The target is DNA-deoxyinosine glycosylase from Flavobacterium.

Target sequence: MLKQALQPLIDNSTIILIMGTMAGEQSIAKQQYYANRGNLFWKILFAIFEEEFSTSYEDRKALVKKYNIGLWNVLKSCKREGSSDAKITEETINDFESLHKQFPNIKYVFFESKAAAKYFHKHTIPQEGITYITLPSTSGLNAGLTKTEKMEQWKAVAQAVFSKLEG

Starting minibinder sequence: DDEDLLDALFDVEYDDEEYAALRPLLPRIEALNDAMGDAIEADDDEAIDAVDREFDALMRQKGFRFTEDGWRLVQ

Modelled complex:
């Protein structure tokens, strides 16, 4: 079945872009980034900025806007063959060249997982002047890292935000 | 689709044997994901850690080990 990506949550102030692979079923149904209740993304993001955790999507959007963070996904569409070796086929990626022309202030791209980074690099060449960092997946049941270990690595996002104040 | 759910939960491309091993665990994995959701909504770090430990134990009990390539079935 063909799957569709969410619309980008990006504006002209965005400096840091966080990209997952593709939106899951709950995210598509709610039209919300990282809507799976078991995903640690929002818990980690509020924590690394020392903000009070909220389950409100309006508060979540306000958090990323406050820190000049945009959200998108690498895959625009893909197909999977049922019970085969679970290969994603016919994948297309979002148009990052057009994105960078429209939003020239993006300086950091964080991949929310190794899979996101894999599909990005399979289909495009990293842009000069942009820093790319791969982070451990925020799935609560993935990667064998504790929440604390994931959060330690995810602090790189906050470090990128605050480096502008010193640089 | 069960494989789509598994791929979303694990940062690993699994082979047919690994998918066959994981598919019977889906009810437990979904229950653990729901428990994680409850723990996150309560902002309860101890409960989050407990769900992590239970998941880790489940995977190891079923022959999976955490490797550089993620959770892999070890023969």
């Amino acid at each position: 079945m063909l799957k569709q990506a969410l619309q980008p949550l990006i504006d002209n102030s965005t400096i840091i872009l966080i990209m997952g692979t593709m939106a899951g079923e709950q995210s598509i149904a709610k039209q919300q980034y990282y809507a799976n209740r078991g995903n640690l993304f929002w818990k980690i993001l509020f924590a690394i900025f020392e903000e009070e955790f909220s389950t409100s999507y309006e508060d979540r959007k306000a958090l990323v806007k406050k820190y000049n963070i945009g959200l998108w996904n690498v895959l625009k569409s893909c197909k999977r063959e049922g019970s085969s070796d679970a290969k994603i086929t016919e994948e297309t990626i979002n148009d990052f060249e057009s994105l960078h022309k429209q939003f020239p202030n993006i300086k950091y791209v964080f991949f929310e997982s190794k899979a996101a980074a894999k599909y990005f690099h399979k289909h495009t060449i990293p842009q000069e002047g942009i820093t790319y960092i791969t982070l451990p997946s925020t799935s609560g049941l993935n990667a064998g890292l504790t929440k604390t270990e994931k959060m330690e690595q995810w602090k790189a996002v906050a470090q990128a935000v605050f480096s502008k104040l010193e640089g | 689709d069960d494989e789509d759910l598994l791929d979303a939960l694990f940062d690993v491309e699994y082979d047919d044997e690994e998918y066959a091993a994981l598919r019977p665990l889906l009810p437990r994995i979904e229950a653990l994901n729901d428990a994680m959701g409850d723990a996150i909504e309560a902002d309860d770090d101890e409960a989050i850690d407990a769900v992590d430990r239970e998941f880790d134990a489940l995977m190891r009990q079923k022959g999976f080990r955490f490797t550089e390539d993620g959770w892999r079935l070890v023969q």

All structures and outcomes here are computed predictions about the binding interface, not measurements.

The outcome of I29->L, G37->Y and I40->W is a predicted loss of binding relative to the starting design. In the binder's second helix, I40 originally rests against target G38, L40 and F53, while G37 grazes target R37 and G38, and I29 grazes target L141. The mutant cannot be placed reliably on the target. The new aromatic rings may be too bulky for this helix face, although no mutation is isolated.

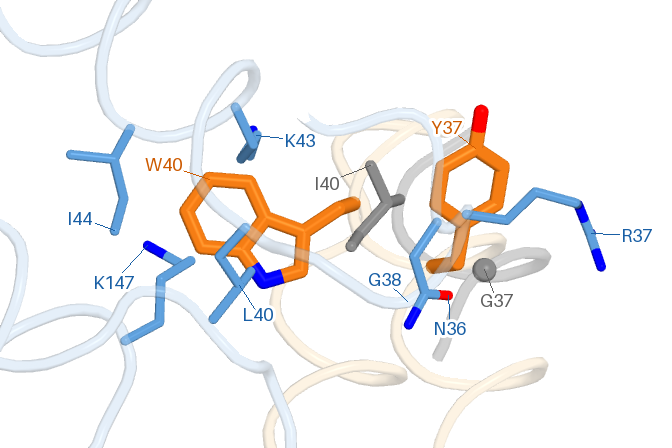
I40->W and G37->Y, laid onto the earlier pose near target R37, G38 and L40, with old side chains gray, new ones orange and target residues blue. Only one of the repeated predictions is pictured each time, with dashes for its possible hydrogen bonds; a bond that most other predictions lack is treated as absent in the text.

The mutant carrying E3->D, F10->L and G37->D shows reduced predicted binding compared with the starting design. Beforehand, binder E3 lies against target S83, F10 lightly touches target L141 and N142, and G37 sits beside target R37 and G38. The mutant's binding position is uncertain, so its contacts cannot explain the loss.

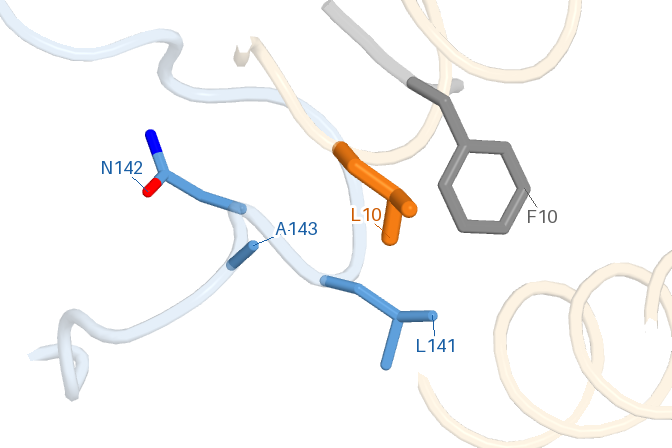
F10->L beside target L141, N142 and A143.

With M59->Y, the binder is predicted to bind more tightly than the starting design. M59, in its third helix, has no consistent partner, whereas the tyrosine hydrogen-bonds to the backbone of target L141. The rigid ring probably helps by holding out a hydroxyl group, which methionine lacks. The binder also shifts, bringing F55 against target G140 and A143 and F10 against target A86, while D43 leaves target F53. The mutation is kept.

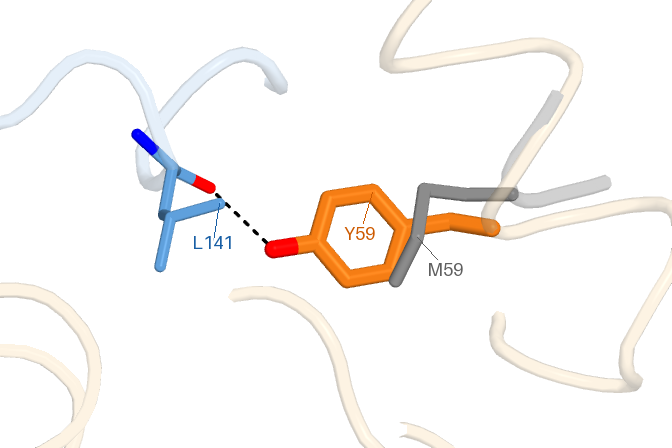
M59->Y beside target L141.

The outcome of Y19->L, N33->S and E41->Y is a large predicted loss of binding against the best design so far. In the binder's second helix, N33 had a hydrogen bond to target N36, E41 a salt bridge to target R37, and Y19 only marginal contact with target A86. No dependable pose emerges for the mutant. Serine has less reach than asparagine and tyrosine lacks glutamate's charge, so loss of these polar contacts is a plausible cause.

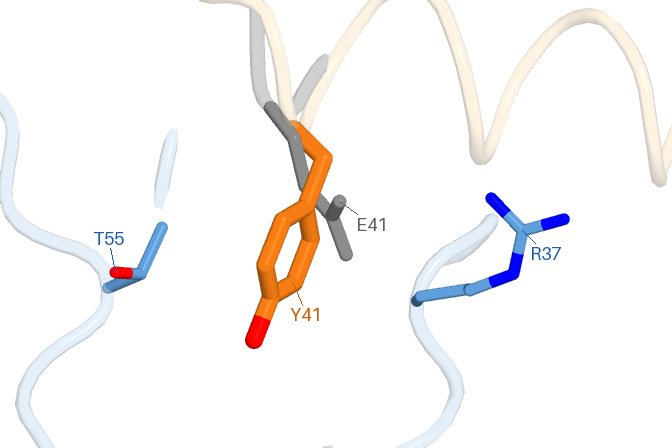
E41->Y beside target R37 and T55.

The mutant combining D1->S, L9->T and Y19->E shows improved predicted binding. At the binder's N-terminus, S1 hydrogen-bonds to target E25, which the previously unengaged aspartate may have repelled. In the first helix, T9 exchanges leucine's packing against target L141 for a backbone hydrogen bond to target N142. Nearby, binder A8 gains a backbone hydrogen bond to target S139, and binder D11 engages target K114. Binder E19 sits near the like-charged target D85, so not every change need be helpful. All three mutations are carried forward.

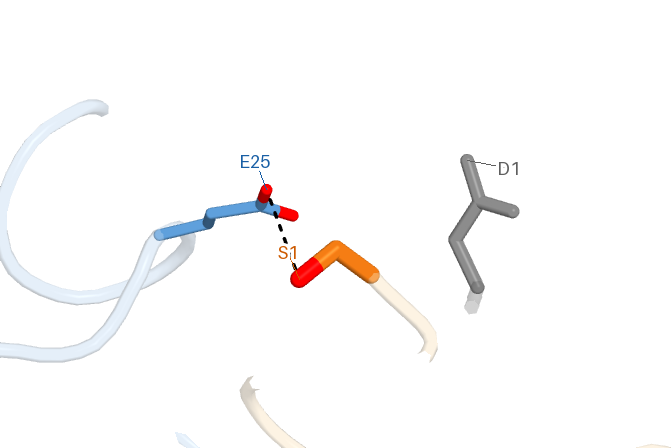
D1->S beside target E25, with the old binder laid onto the new pose.

With A8->S, E19->T and E68->W, the binder is predicted to bind more loosely than the best design so far. Binder position 8 loses its backbone hydrogen bond to target S139 and its packing against target L141, and binder S1 and D4 release target E25. T19 removes the like charge near target D85, and W68 preserves the binder's backbone hydrogen bond to target K114. The disturbed first helix is therefore the likelier source of the loss.

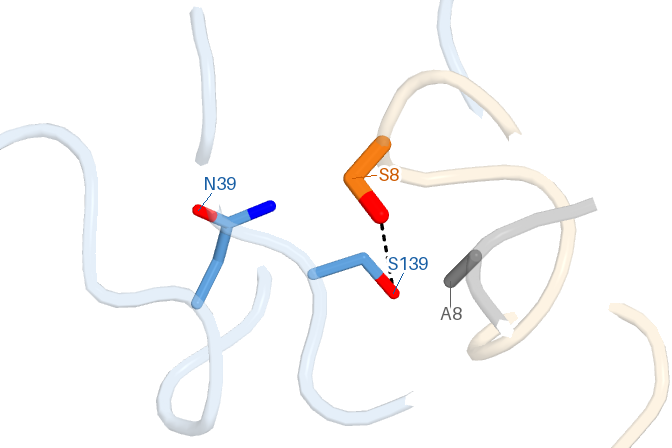
A8->S beside target N39 and S139, with the old binder laid onto the new pose.

The outcome of E19->K, R23->K and F66->M is a large loss of computed binding. Binder K19 forms a salt bridge with target D85, but K23 loses arginine's faint contact with target S83. On the binder's first strand, F66 covered target G144 and L145, whereas methionine reaches only G144. The hydrogen bonds to target E25 also disappear. A well-matched charge pair apparently cannot offset the other changes.

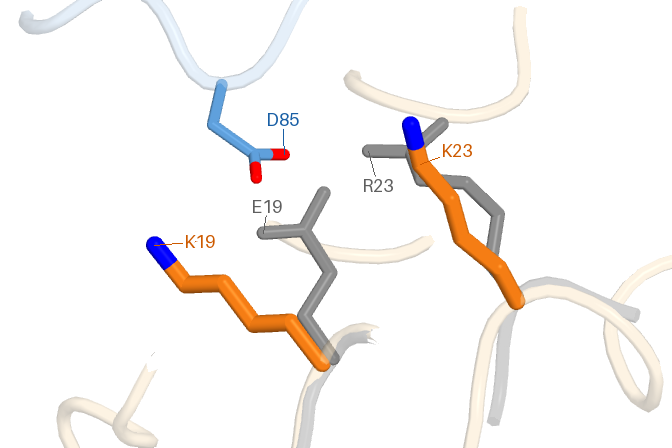
E19->K and R23->K near target D85, with the old binder laid onto the new pose.

The I48->F mutant shows sharply reduced predicted binding. I48, in the binder's third helix, fits among target L40, K43 and K147, and phenylalanine retains only L40 and K147. Far from the mutation, binder S1 and D4 lose hydrogen bonds to target E25, and binder L5 leaves target L141. Both side chains are hydrophobic, which suggests a problem of shape: a broad ring may unseat the binder where a compact, branched residue fits.

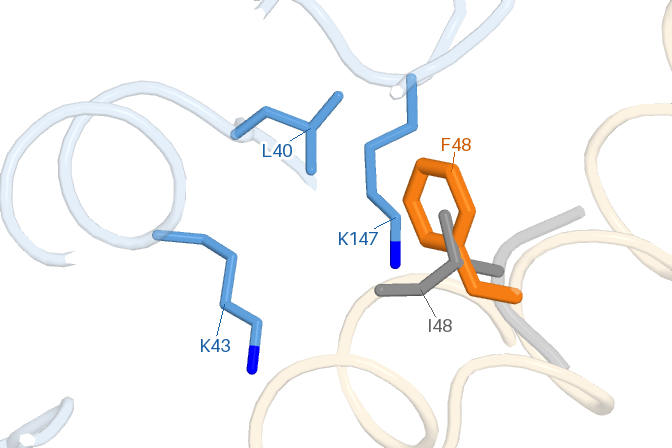
I48->F among target L40, K43 and K147.

With N33->W, the binder is expected to bind more loosely than the best design so far. Tryptophan lies against target N36, G38 and L141 but gives up asparagine's hydrogen bond to N36. Binder D34 gains a backbone hydrogen bond to target R37, while T9 loses its bond to target N142 and L5 leaves target L141. Added surface here seems to be worth less than a small, well-placed amide.

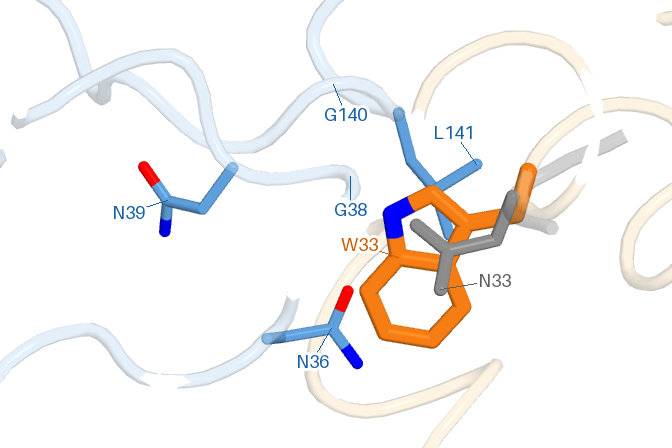
N33->W beside target N36, G38 and L141.

The outcome of E13->Q, G37->D and D52->S is a large predicted loss of binding. Binder loop position 13 trades a salt bridge with target K118 for packing against target R80. Binder D37 pairs with target R37, and binder S52 hydrogen-bonds to the backbone of target G140 and touches target A143. The binder shifts, however, gaining further salt bridges to target R37 while its N-terminal segment loses contacts with target E25 and L141. The new bonds may come at the cost of a poorer overall fit.

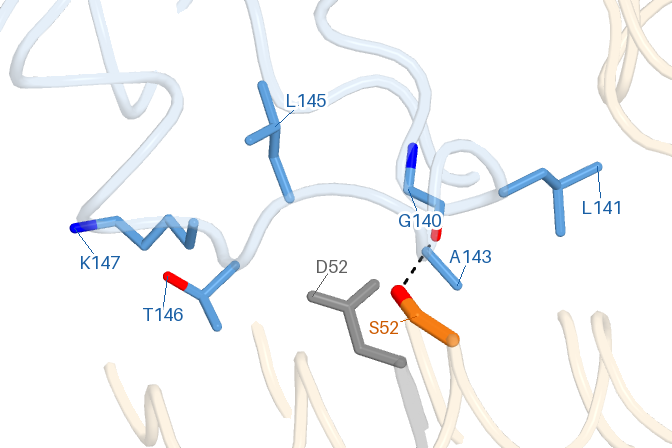
D52->S near target G140, A143 and T146.

The Y59->M mutant shows reduced predicted binding. Restoring methionine removes this position's packing against target L141 and its hydrogen bond to that residue's backbone. Other contacts rearrange, with binder T9 and L32 replacing binder L5 and A8 against target L141. The reversal agrees with the earlier single mutation and supports a contribution from the tyrosine itself.

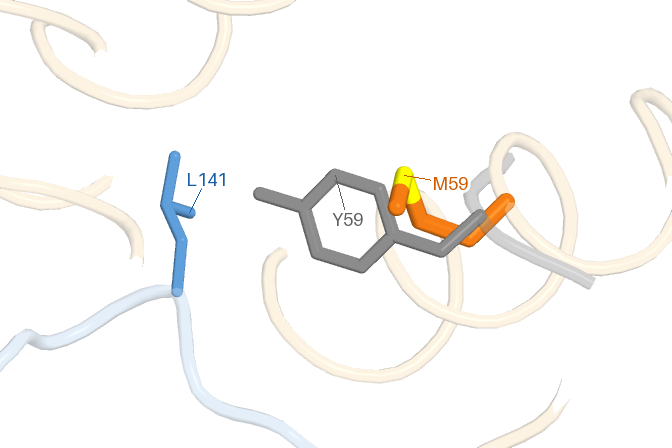
Y59->M beside target L141.

With D7->G, D52->T and D56->Q, the binder is predicted to bind more tightly than the best design so far. In its third helix, the aspartates made little or no contact. T52 and Q56 both meet target A143, and Q56 also hydrogen-bonds to its backbone, suggesting that these neutral side chains have a suitable shape and reach for this uncharged stretch of loop. Binder G7 gives up a salt bridge to target R80, while the backbone of neighbouring A8 bonds to that of target N142. All three mutations are kept, though their separate contributions are unknown.

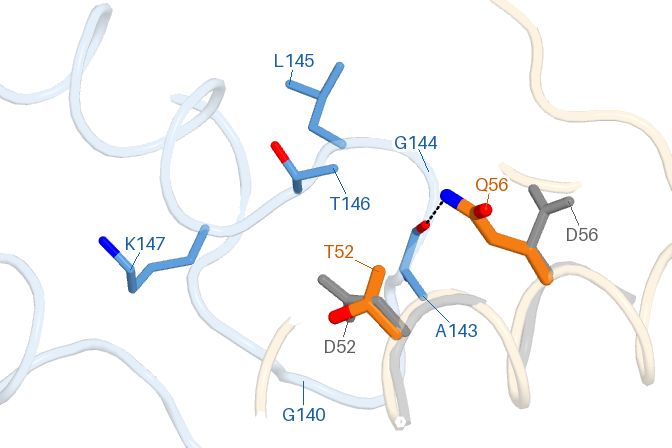
D52->T and D56->Q near target A143, G144 and L145.

The outcome of I40->V, E41->K and F66->L is a large loss of modelled binding. Binder V40 still touches target G38 but no longer reaches target L40 or F53. The charge reversal at binder position 41 removes the salt bridge to target R37, and binder L66, like methionine before it, keeps target G144 but misses L145. Each mutation removes a contact, so any of them may contribute.

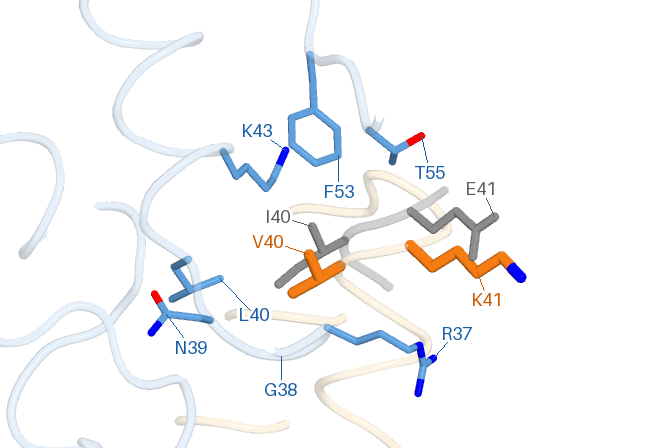
I40->V and E41->K near target R37, G38, L40 and F53.

The mutant carrying L5->I, D43->F and Y59->R shows reduced predicted binding. Binder I5 maintains contact with target L141, and R59 hydrogen-bonds to the backbone of target L141 and N142. In the loop after the binder's second helix, F43 stays against target F53 but cannot form aspartate's salt bridge with target K43. That missing charge may explain the result, as may the loss of backbone hydrogen bonds from binder A8 to target S139 and N142.

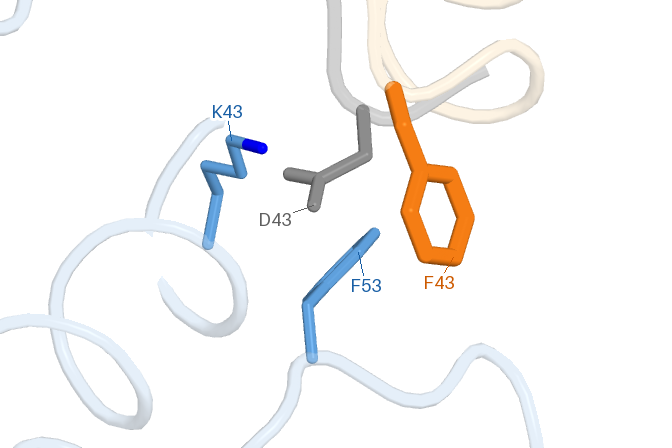
D43->F beside target K43 and F53.

With F10->L, D16->E and I29->L, the binder is predicted to bind about as tightly as the best design so far. The leucines reproduce the earlier contacts, with binder L10 skimming target N142 and L29 resting against target L141. Binder E16 loses aspartate's contact with target S84 and salt bridge to target K87, perhaps offset by new packing of binder D45 against target K147 and binder Y59 against target L141. The mutations are not kept.

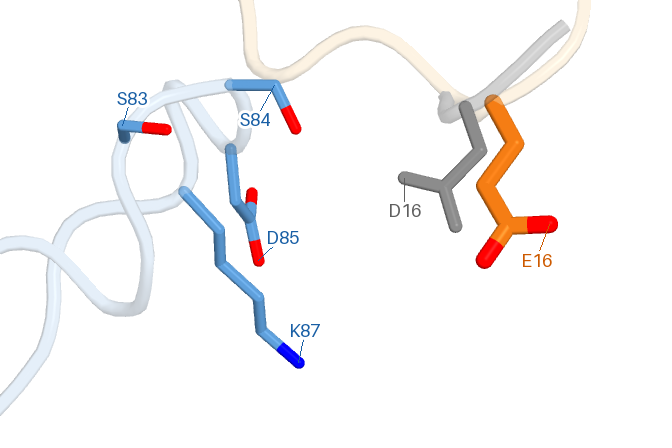
D16->E near target S84, D85 and K87.

The outcome of E3->A, A8->E and Y14->P is a predicted gain in binding. Binder E8 preserves alanine's backbone hydrogen bonds and contact with target L141, and its carboxylate adds hydrogen bonds to target N36 and S139. Binder position 3 moves from target R80 to D85, where an uncharged side chain should avoid repulsion, and loop position 14 moves from target K87 to A86. Binder D11 lets go of target K114 and A115. The reach of E8 is a plausible source of the gain, but it is not tested alone. All three mutations are carried forward.

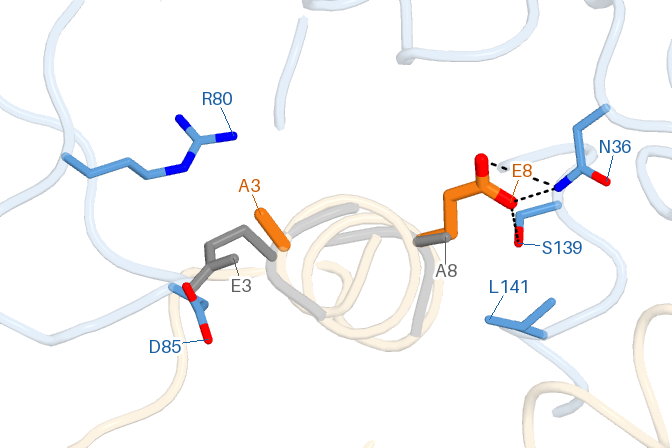
A8->E and E3->A near target N36, R80, D85 and S139.

The mutant combining E13->L, E19->H and N33->Y shows greatly reduced predicted binding. Binder L13 loses glutamate's contact with target K87 and hydrogen bond to the backbone of target I88. Binder E19 had come to hydrogen-bond with target S84 and the backbone of target D85, whereas histidine finds no stable partner. Binder Y33, like tryptophan earlier, touches target G38 and L141 but forfeits the hydrogen bond to target N36. The binder shifts, probably because these polar anchors are removed together.

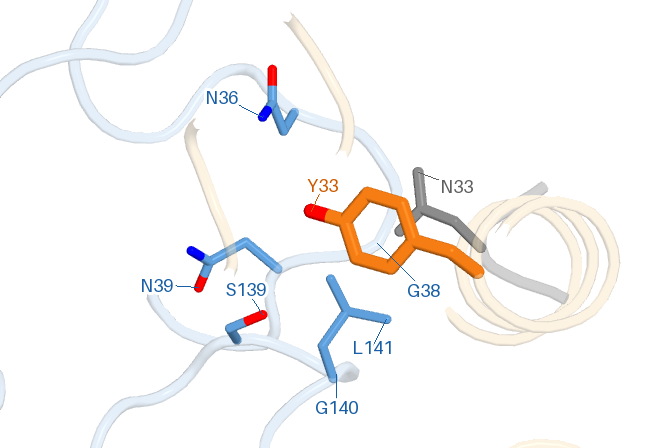
N33->Y beside target N36, G38 and L141.

The best design overall carries D1->S, E3->A, D7->G, A8->E, L9->T, Y14->P, Y19->E, D52->T, D56->Q and M59->Y. It is predicted to bind far better than the starting design, and its interface is modelled with confidence.

Final sequence: SDADLLGETFDVEPDDEEEAALRPLLPRIEALNDAMGDAIEADDDEAIDAVTREFQALYRQKGFRFTEDGWRLVQ

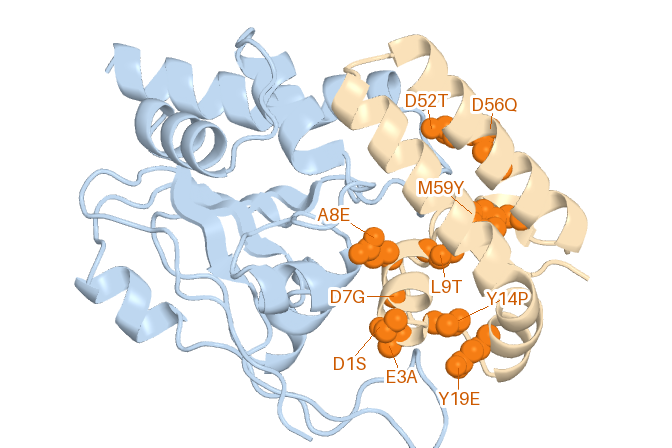
The final complex, with the target pale blue, the binder pale orange and side chains that differ from the start as orange spheres.

The predictions favor a binder that surrounds the target's S139 to L145 loop with both packing and hydrogen bonds. Tyrosine at binder position 59, bonded to the backbone of target L141, has the clearest support. Binder L5, I29, F55, F66 and W71 supply hydrophobic cover, while E8, T9, T52 and Q56, each introduced alongside other mutations, add hydrogen bonds or close contact.

Along target N36 to K43, the favored binder has a small amide at position 33, glycine at 37, and isoleucines at 40 and 48 against target L40. Acidic binder residues at 38, 41, 43 and 45 complement target R37, K43 and K147. Elsewhere, the preferred design uses S1 to hydrogen-bond with target E25, and glutamates at 13 and 19 to hydrogen-bond with the target's S84 to I88 loop.

The predictions disfavor aromatic bulk at binder positions 33 and 48 and methionine at 59. Less directly, combined mutations argue against resizing I40, replacing G37 or F66, or removing the negative charge at 41 or 43. New salt bridges do not improve predicted binding in mutants that also lose the N-terminal hydrogen bonds to target E25, so the favored changes add contacts while leaving the main anchors in place.